Researcher: The target is an acyl carrier protein from the Terrabacteria group, and the binder is a nanobody directed at a patch of its helices and loops.

The target sequence is: MKDRILNILKSMDDSVDYVSETKLIDDKVIDSLTLTALISELESEFNIEIDMDDIVPENFNSVDAMTELVERLQDEQ

The starting nanobody is: EVQLVESGGGVVQPGGSLRLSCVASRITVSESIMAWYRQTPGNQRDWLATIFPLDRTLYADSVKGRFTVSRDNAKNTVYLQMNSLRPEDTALYYCRDVLDNYWGQGTLVTVSS

A model of the two together, with the target as the first chain:
Amino acid sequence: MKDRILNILKSMDDSVDYVSETKLIDDKVIDSLTLTALISELESEFNIEIDMDDIVPENFNSVDAMTELVERLQDEQ
Amino acid sequence: EVQLVESGGGVVQPGGSLRLSCVASRITVSESIMAWYRQTPGNQRDWLATIFPLDRTLYADSVKGRFTVSRDNAKNTVYLQMNSLRPEDTALYYCRDVLDNYWGQGTLVTVSS
Repeated sequence: MKDRILNILKSMDDSVDYVSETKLIDDKVIDSLTLTALISELESEFNIEIDMDDIVPENFNSVDAMTELVERLQDEQ
Repeated sequence: EVQLVESGGGVVQPGGSLRLSCVASRITVSESIMAWYRQTPGNQRDWLATIFPLDRTLYADSVKGRFTVSRDNAKNTVYLQMNSLRPEDTALYYCRDVLDNYWGQGTLVTVSS
């Protein structure tokens, strides 16, 4: 699952070392336009619905956080 | 610094309409994820509507079809058009920059006979 999320991120911007980053949102590595597209790609790839309550920096600041979010949403939906 | 200033609140009868405004400074609303919330005394703030870059929108089920979020990029302003208002819509309404977590001061809407 983590590798699939990494592939999506690299398709948007291949210049970032996503594995080492823990502040992707906080440091504006991912801006609001990019995050909007990322949410759509995650929903499509994993057949999940990301709700407004899920759109917080904590869930998107790292690939590990995104992986945990996707896993939780797959289990709940 | 960043300021969000809501206005347009007031007293309106059930079935009436109001348009709220949120004027932003030191951020660009067209490049931000902006949202509207409301709060009643003793309760948490409830999410109502979000507008994303390129004008994608989301709505809470409780307001879908009655409320519309929009923006005017030239005025750096986000709007909430509220139609078919009900007494249950009485609340303090806030705008928010979602990712940077900036909030306005709120504008009071009272729906009463």

What does the site look like?

Modeller: It mixes hydrophobic side chains, including the target's Leu33, Leu35, Met52 and Ile55, with polar ones such as Ser32, Thr36 and Lys28. The nanobody meets it with all three CDR loops and framework residue Trp47. Numbering runs sequentially along each chain, not by an antibody scheme. Every structure and binding effect here is computed, not measured.

Researcher: What does the binder substitution F52I do?

Modeller: Phe52, in CDR2, rests against the target's Thr36 and Ile55. With isoleucine, predicted binding is much weaker, and the nanobody has no reliable placement. Isoleucine is also hydrophobic, so side-chain shape probably matters here.

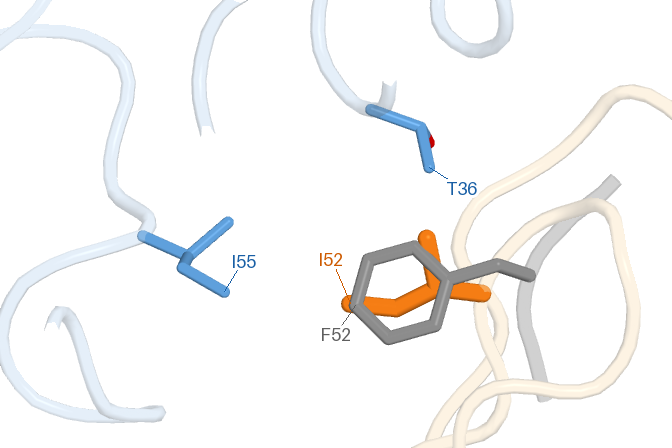
F52I beside target Thr36 and Ile55, with the old side chain gray, the new one orange and target residues blue. Dashes in these pictures mark polar contacts in a single prediction; only those that persist from model to model count as bonds in the text.

Researcher: And F52V?

Modeller: It replaces the same ring against target Thr36 and Ile55. This variant is predicted to bind far worse, with an uncertain pose. Valine is short and, like isoleucine, branches next to the backbone, which may fit this spot poorly.

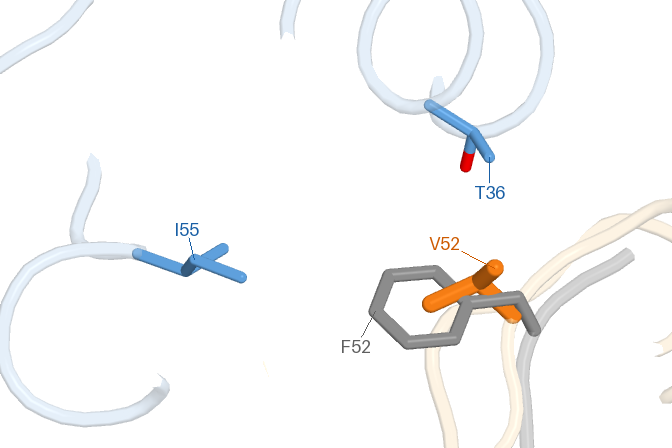
F52V with target Thr36 and Ile55.

Researcher: What about R56Y, further along CDR2?

Modeller: Arg56 hydrogen-bonds to the target's Ser40. Predicted binding is about the same, so the parent sequence keeps arginine. Tyrosine only grazes target Thr36, suggesting that the hydrogen bond contributes little.

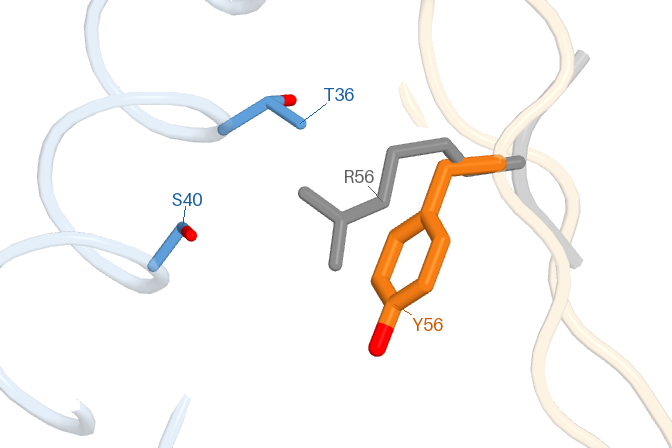
R56Y near target Thr36 and Ser40.

Researcher: How does F52N fare?

Modeller: Asparagine puts an amide where the ring meets target Thr36 and Ile55. Predicted binding is far weaker, and no dependable pose emerges. A small polar group is probably a poor replacement for that hydrophobic surface.

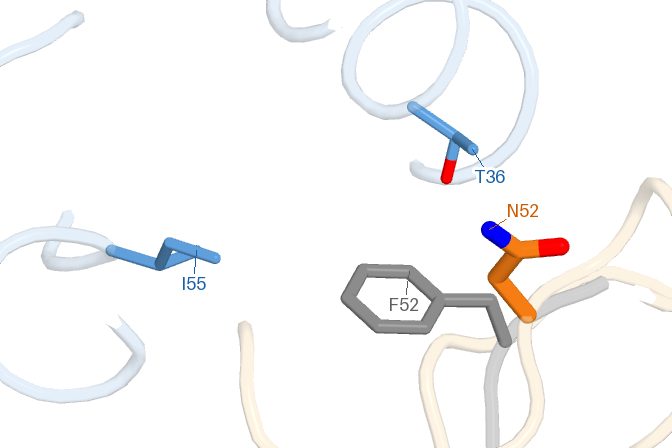
F52N next to target Thr36 and Ile55.

Researcher: What happens with S32Q and T50W together?

Modeller: The binder's Ser32, in CDR1, brushes the target's own Ser32, while Thr50, in CDR2, lies against target Met52. The pair is predicted to bind worse. Gln32 stays marginal, and Trp50 reaches target Ile55 as well as Met52, but binder Ile33 loses target Ser32 and binder Val98 loses Met52. The bulky indole may displace its neighbours, though neither substitution is isolated.

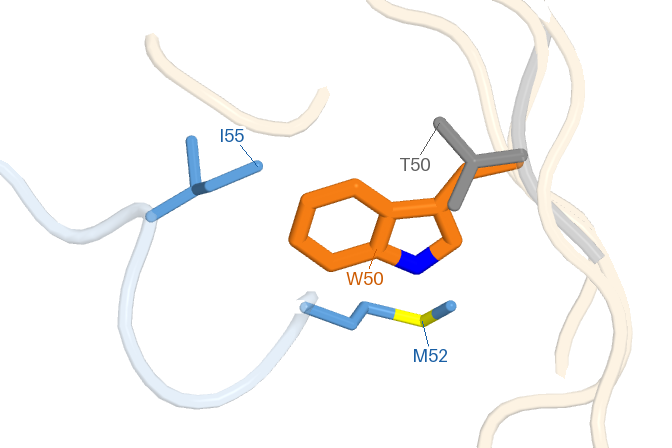
T50W with target Met52 and Ile55.

Researcher: And T50V alone?

Modeller: Thr50, against target Met52, trades its hydroxyl for a methyl group. Predicted binding is weaker, so threonine stays. Valine still touches Met52, and the contacts do not explain the loss.

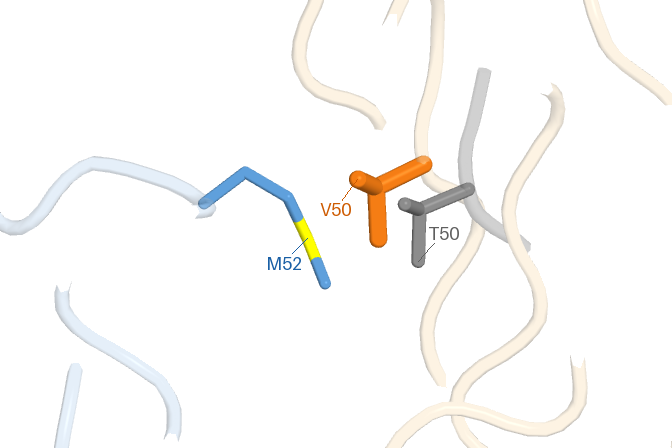
T50V beside target Met52.

Researcher: What about P53T with L99W?

Modeller: Pro53, in CDR2, sits against target Ser32 and Leu33, and Leu99, in CDR3, against Ile25, Ser32 and Leu35. The variant is predicted to bind much worse and cannot be placed with confidence. Losing proline may loosen the loop, or tryptophan may be too large; the effects cannot be separated.

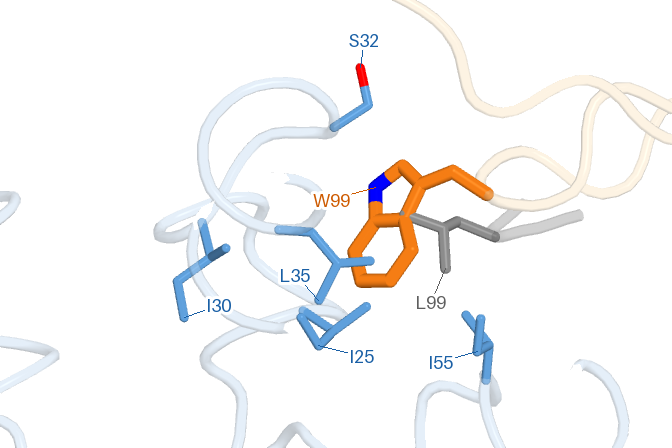
L99W among target Ile25, Ile30, Ser32, Leu35 and Ile55.

Researcher: What does L99I do?

Modeller: It shifts the branch point of the side chain touching target Ile25, Ser32 and Leu35. Predicted binding is stronger, and L99I enters the parent sequence. Ile99 keeps only the Leu35 contact, so added contact is not the explanation. Its more constrained shape may simply sit better there.

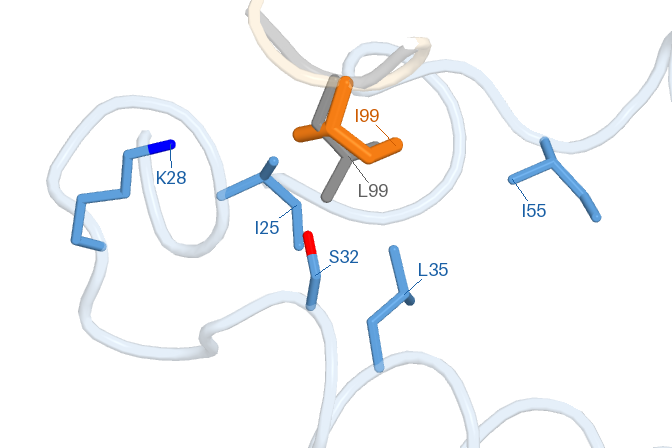
L99I with target Ile25, Lys28, Ser32, Leu35 and Ile55.

Researcher: How about E31L and T57L on that parent sequence?

Modeller: Glu31, in CDR1, lightly touches target Ser32 and Leu33, while Thr57, in CDR2, has no consistent partner on the target. This variant is predicted to bind better, and both substitutions carry forward. The leucines show essentially the same contacts as the residues they replace. Removing a negative charge near an acidic target might help, but neither substitution can be credited alone.

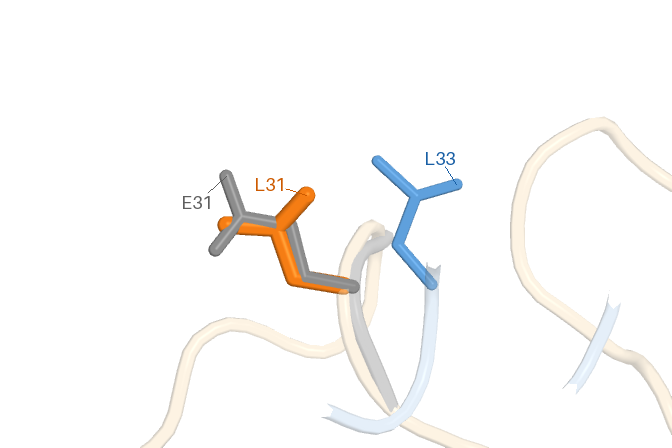
E31L beside target Leu33.

Researcher: What about R56K?

Modeller: In the current parent sequence, Arg56 forms a salt bridge with target Glu43. Predicted binding is essentially unchanged, and arginine stays. Lysine keeps the charge but only skims target Thr36 and Glu43, so a firm bridge seems unnecessary.

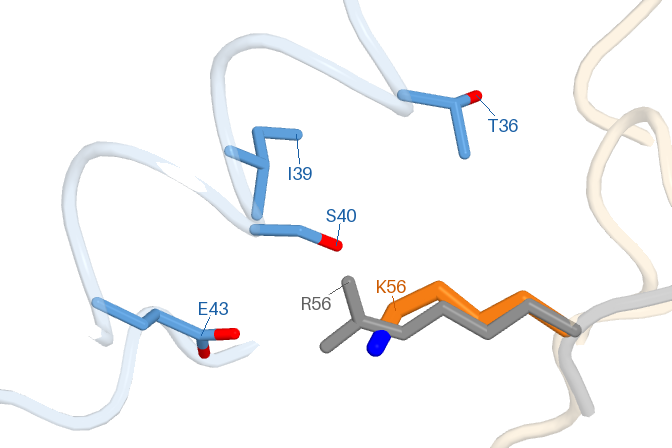
R56K near target Thr36, Ile39, Ser40 and Glu43.

Researcher: And R56G?

Modeller: That removes the whole side chain pairing with target Glu43. The variant is predicted to bind about as well, and the parent sequence stands. Glycine makes no lasting target contact. Perhaps the salt bridge earns little more than it costs to draw the charges away from water.

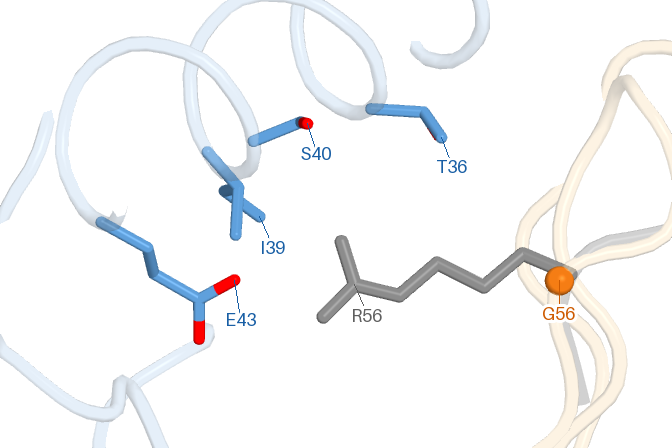
R56G with target Thr36, Ile39, Ser40 and Glu43.

Researcher: What does P53R do?

Modeller: Pro53 leans on target Leu33 in this parent sequence. With arginine, predicted binding is much weaker, and there is no trustworthy pose to inspect. A long, charged side chain probably suits that hydrophobic contact poorly, and proline's ring may also help hold CDR2 in shape.

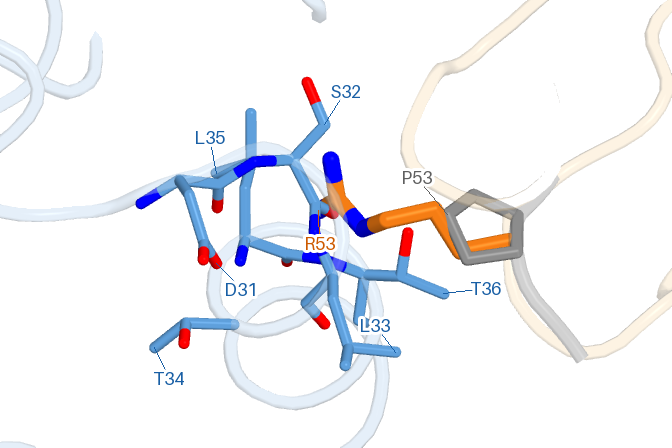
P53R laid onto the earlier design's pose, with target residues Asp31 through Thr36.

Researcher: How does F52L fare?

Modeller: Phe52 still contacts target Thr36 and Ile55. The leucine variant is predicted to bind better and becomes the parent sequence. Leu52 keeps Thr36 without Ile55, so neither the ring nor that second contact appears essential. Like phenylalanine, leucine is nonpolar and branches one carbon further out than isoleucine or valine, while asparagine has a similar shape but is polar. That could explain the pattern, although those variants come from an earlier parent sequence.

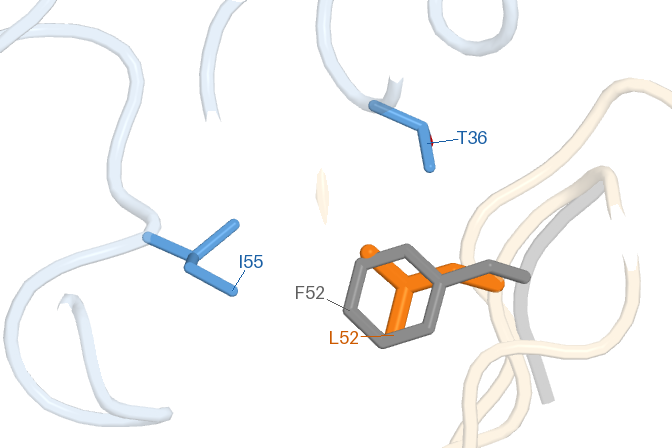
F52L beside target Thr36 and Ile55.

Researcher: What about I99N?

Modeller: Ile99 lies against target Leu35. Predicted binding becomes far weaker, with no reliable arrangement of the complex. The likely reason is that a leucine side chain offers an amide no hydrogen bonds to replace those it makes with water.

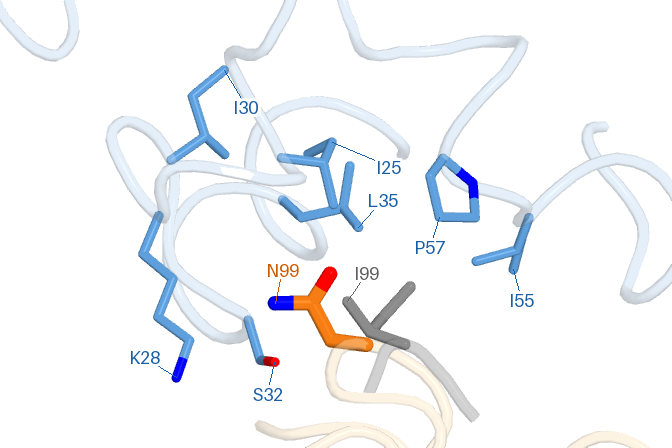
I99N amid target Ile25, Lys28, Ile30, Ser32, Leu35, Ile55 and Pro57.

Researcher: And L58D?

Modeller: Leu58, in CDR2, touches target Met52. The variant is predicted to bind much worse. Asp58 still meets Met52, as binder Leu52 now does, but binder Val98 loses Met52 and Ile99 loses target Leu35. A carboxylate beside methionine, on an already acidic target, may shift the nanobody and loosen CDR3.

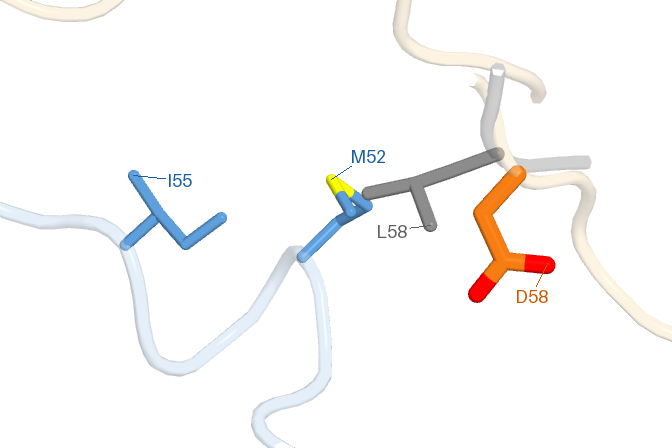
L58D with target Met52 and Ile55.

Researcher: What does L31M change?

Modeller: Leu31 by now rests against target Leu33. Predicted binding stays about level, so leucine is retained. Methionine makes the same contact, suggesting that either hydrophobic side chain serves.

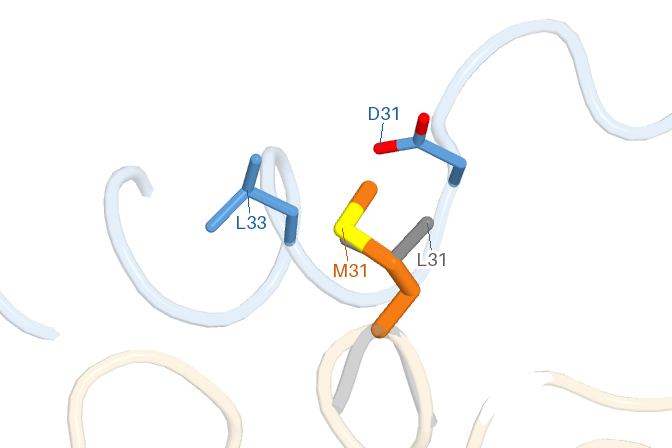
L31M near target Asp31 and Leu33.

Researcher: And L54I?

Modeller: Leu54, in CDR2, also contacts target Leu33. With isoleucine, the nanobody is predicted to bind worse. The contact persists, leaving the cause unclear, though branching near the backbone may suit this loop less well.

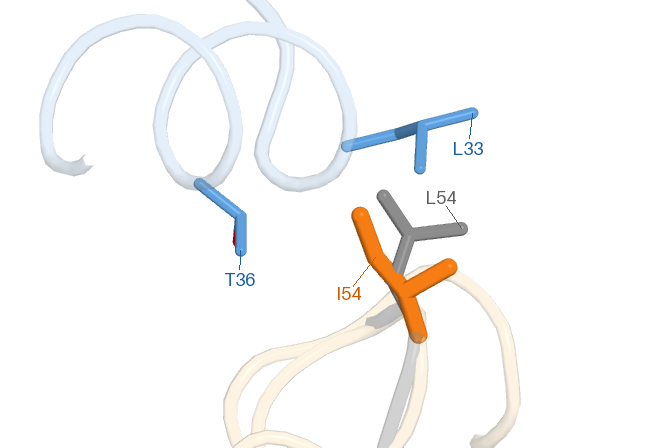
L54I beside target Leu33 and Thr36.

Researcher: What happens with A35P and L54M together?

Modeller: Ala35, at the end of CDR1, just reaches target Met52, and Leu54 sits against Leu33. Predicted binding is far weaker. Pro35 meets Met52 more fully, and Met54 touches target Leu33 and Thr36. Binder Ile33 gains target Leu35, Ile99 moves from Leu35 to Ile25, and Val98 loses Met52. Proline may distort the strand it occupies, but the methionine's share is unknown.

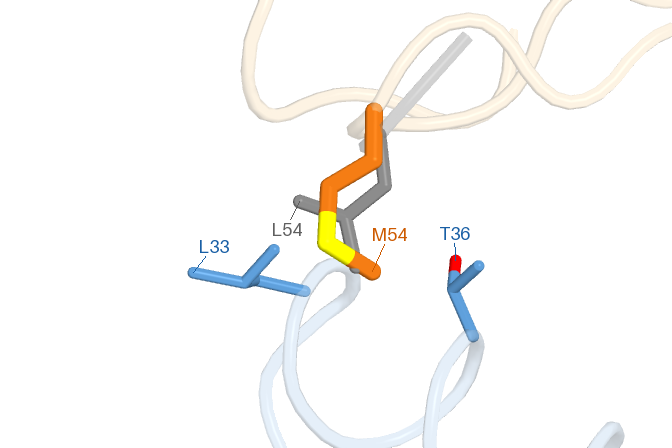
L54M with target Leu33 and Thr36.

Researcher: What about T50F with I99V?

Modeller: Thr50 contacts target Met52, and Ile99 contacts Leu35. This pair is predicted to bind much worse. Phe50 touches target Met52 and Ile55, while Val99 meets Ile25 instead of Leu35. Binder Ile33 gains target Leu35 and Trp47 gains target Asp53, but Val98 loses Met52. That loss also appears in the variant containing T50W, hinting that a large ring crowds this region, although the shorter valine could contribute too.

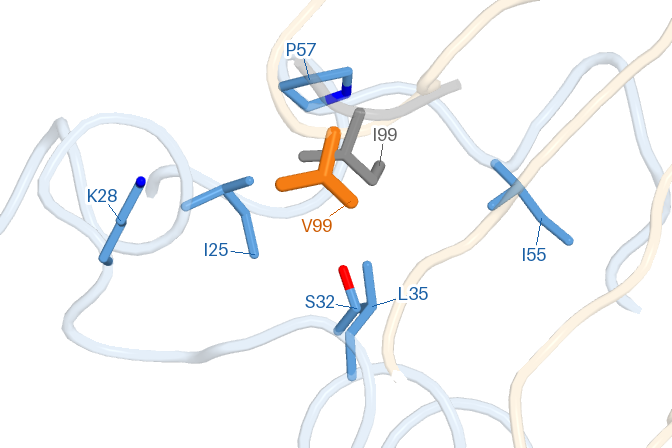
I99V among target Ile25, Lys28, Ser32, Leu35, Ile55 and Pro57.

Researcher: Which design comes out best overall?

Modeller: The one carrying E31L, F52L, T57L and L99I. It is predicted to bind far better than the starting nanobody, and its interface is modelled with confidence.

Its sequence is: EVQLVESGGGVVQPGGSLRLSCVASRITVSLSIMAWYRQTPGNQRDWLATILPLDRLLYADSVKGRFTVSRDNAKNTVYLQMNSLRPEDTALYYCRDVIDNYWGQGTLVTVSS

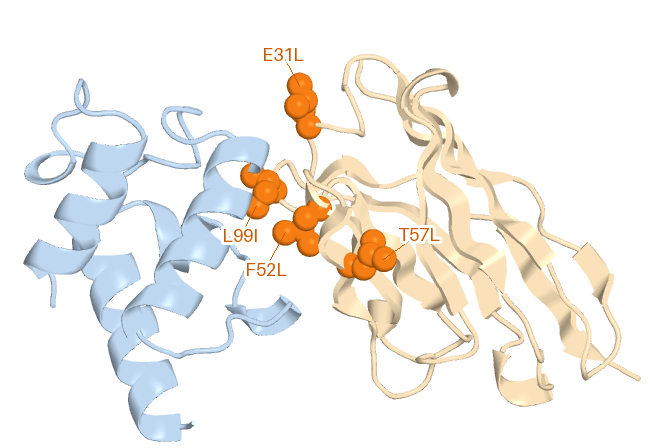
The whole final complex, with the target pale blue, the binder pale orange and side chains that differ from the start as orange spheres.

Researcher: So what does this target want from a binder?

Modeller: The predictions favor closely fitted, mostly medium-sized hydrophobic side chains. On the binder, that means leucine at 52 against target Thr36, isoleucine at 99 against Leu35, and Pro53, Leu54 and leucine or methionine at 31 around Leu33. Binder Trp47, Thr50, Leu58 and Val98 surround target Met52, while binder Ile33 covers target Ser32.

Binder Arg56 and Asp100 form salt bridges with target Glu43 and Lys28 respectively, but position 56 tolerates very different residues, and Asp100 is untested.

The predictions disfavor polar or charged replacements at 52, 53, 58 and 99, isoleucine or valine at 52, isoleucine at 54 and valine at 50. Large rings at 50 or 99 and proline at 35 are also suspect, though they appear only in paired substitutions. Throughout, a side chain's fit seems to matter more than how many target residues it reaches.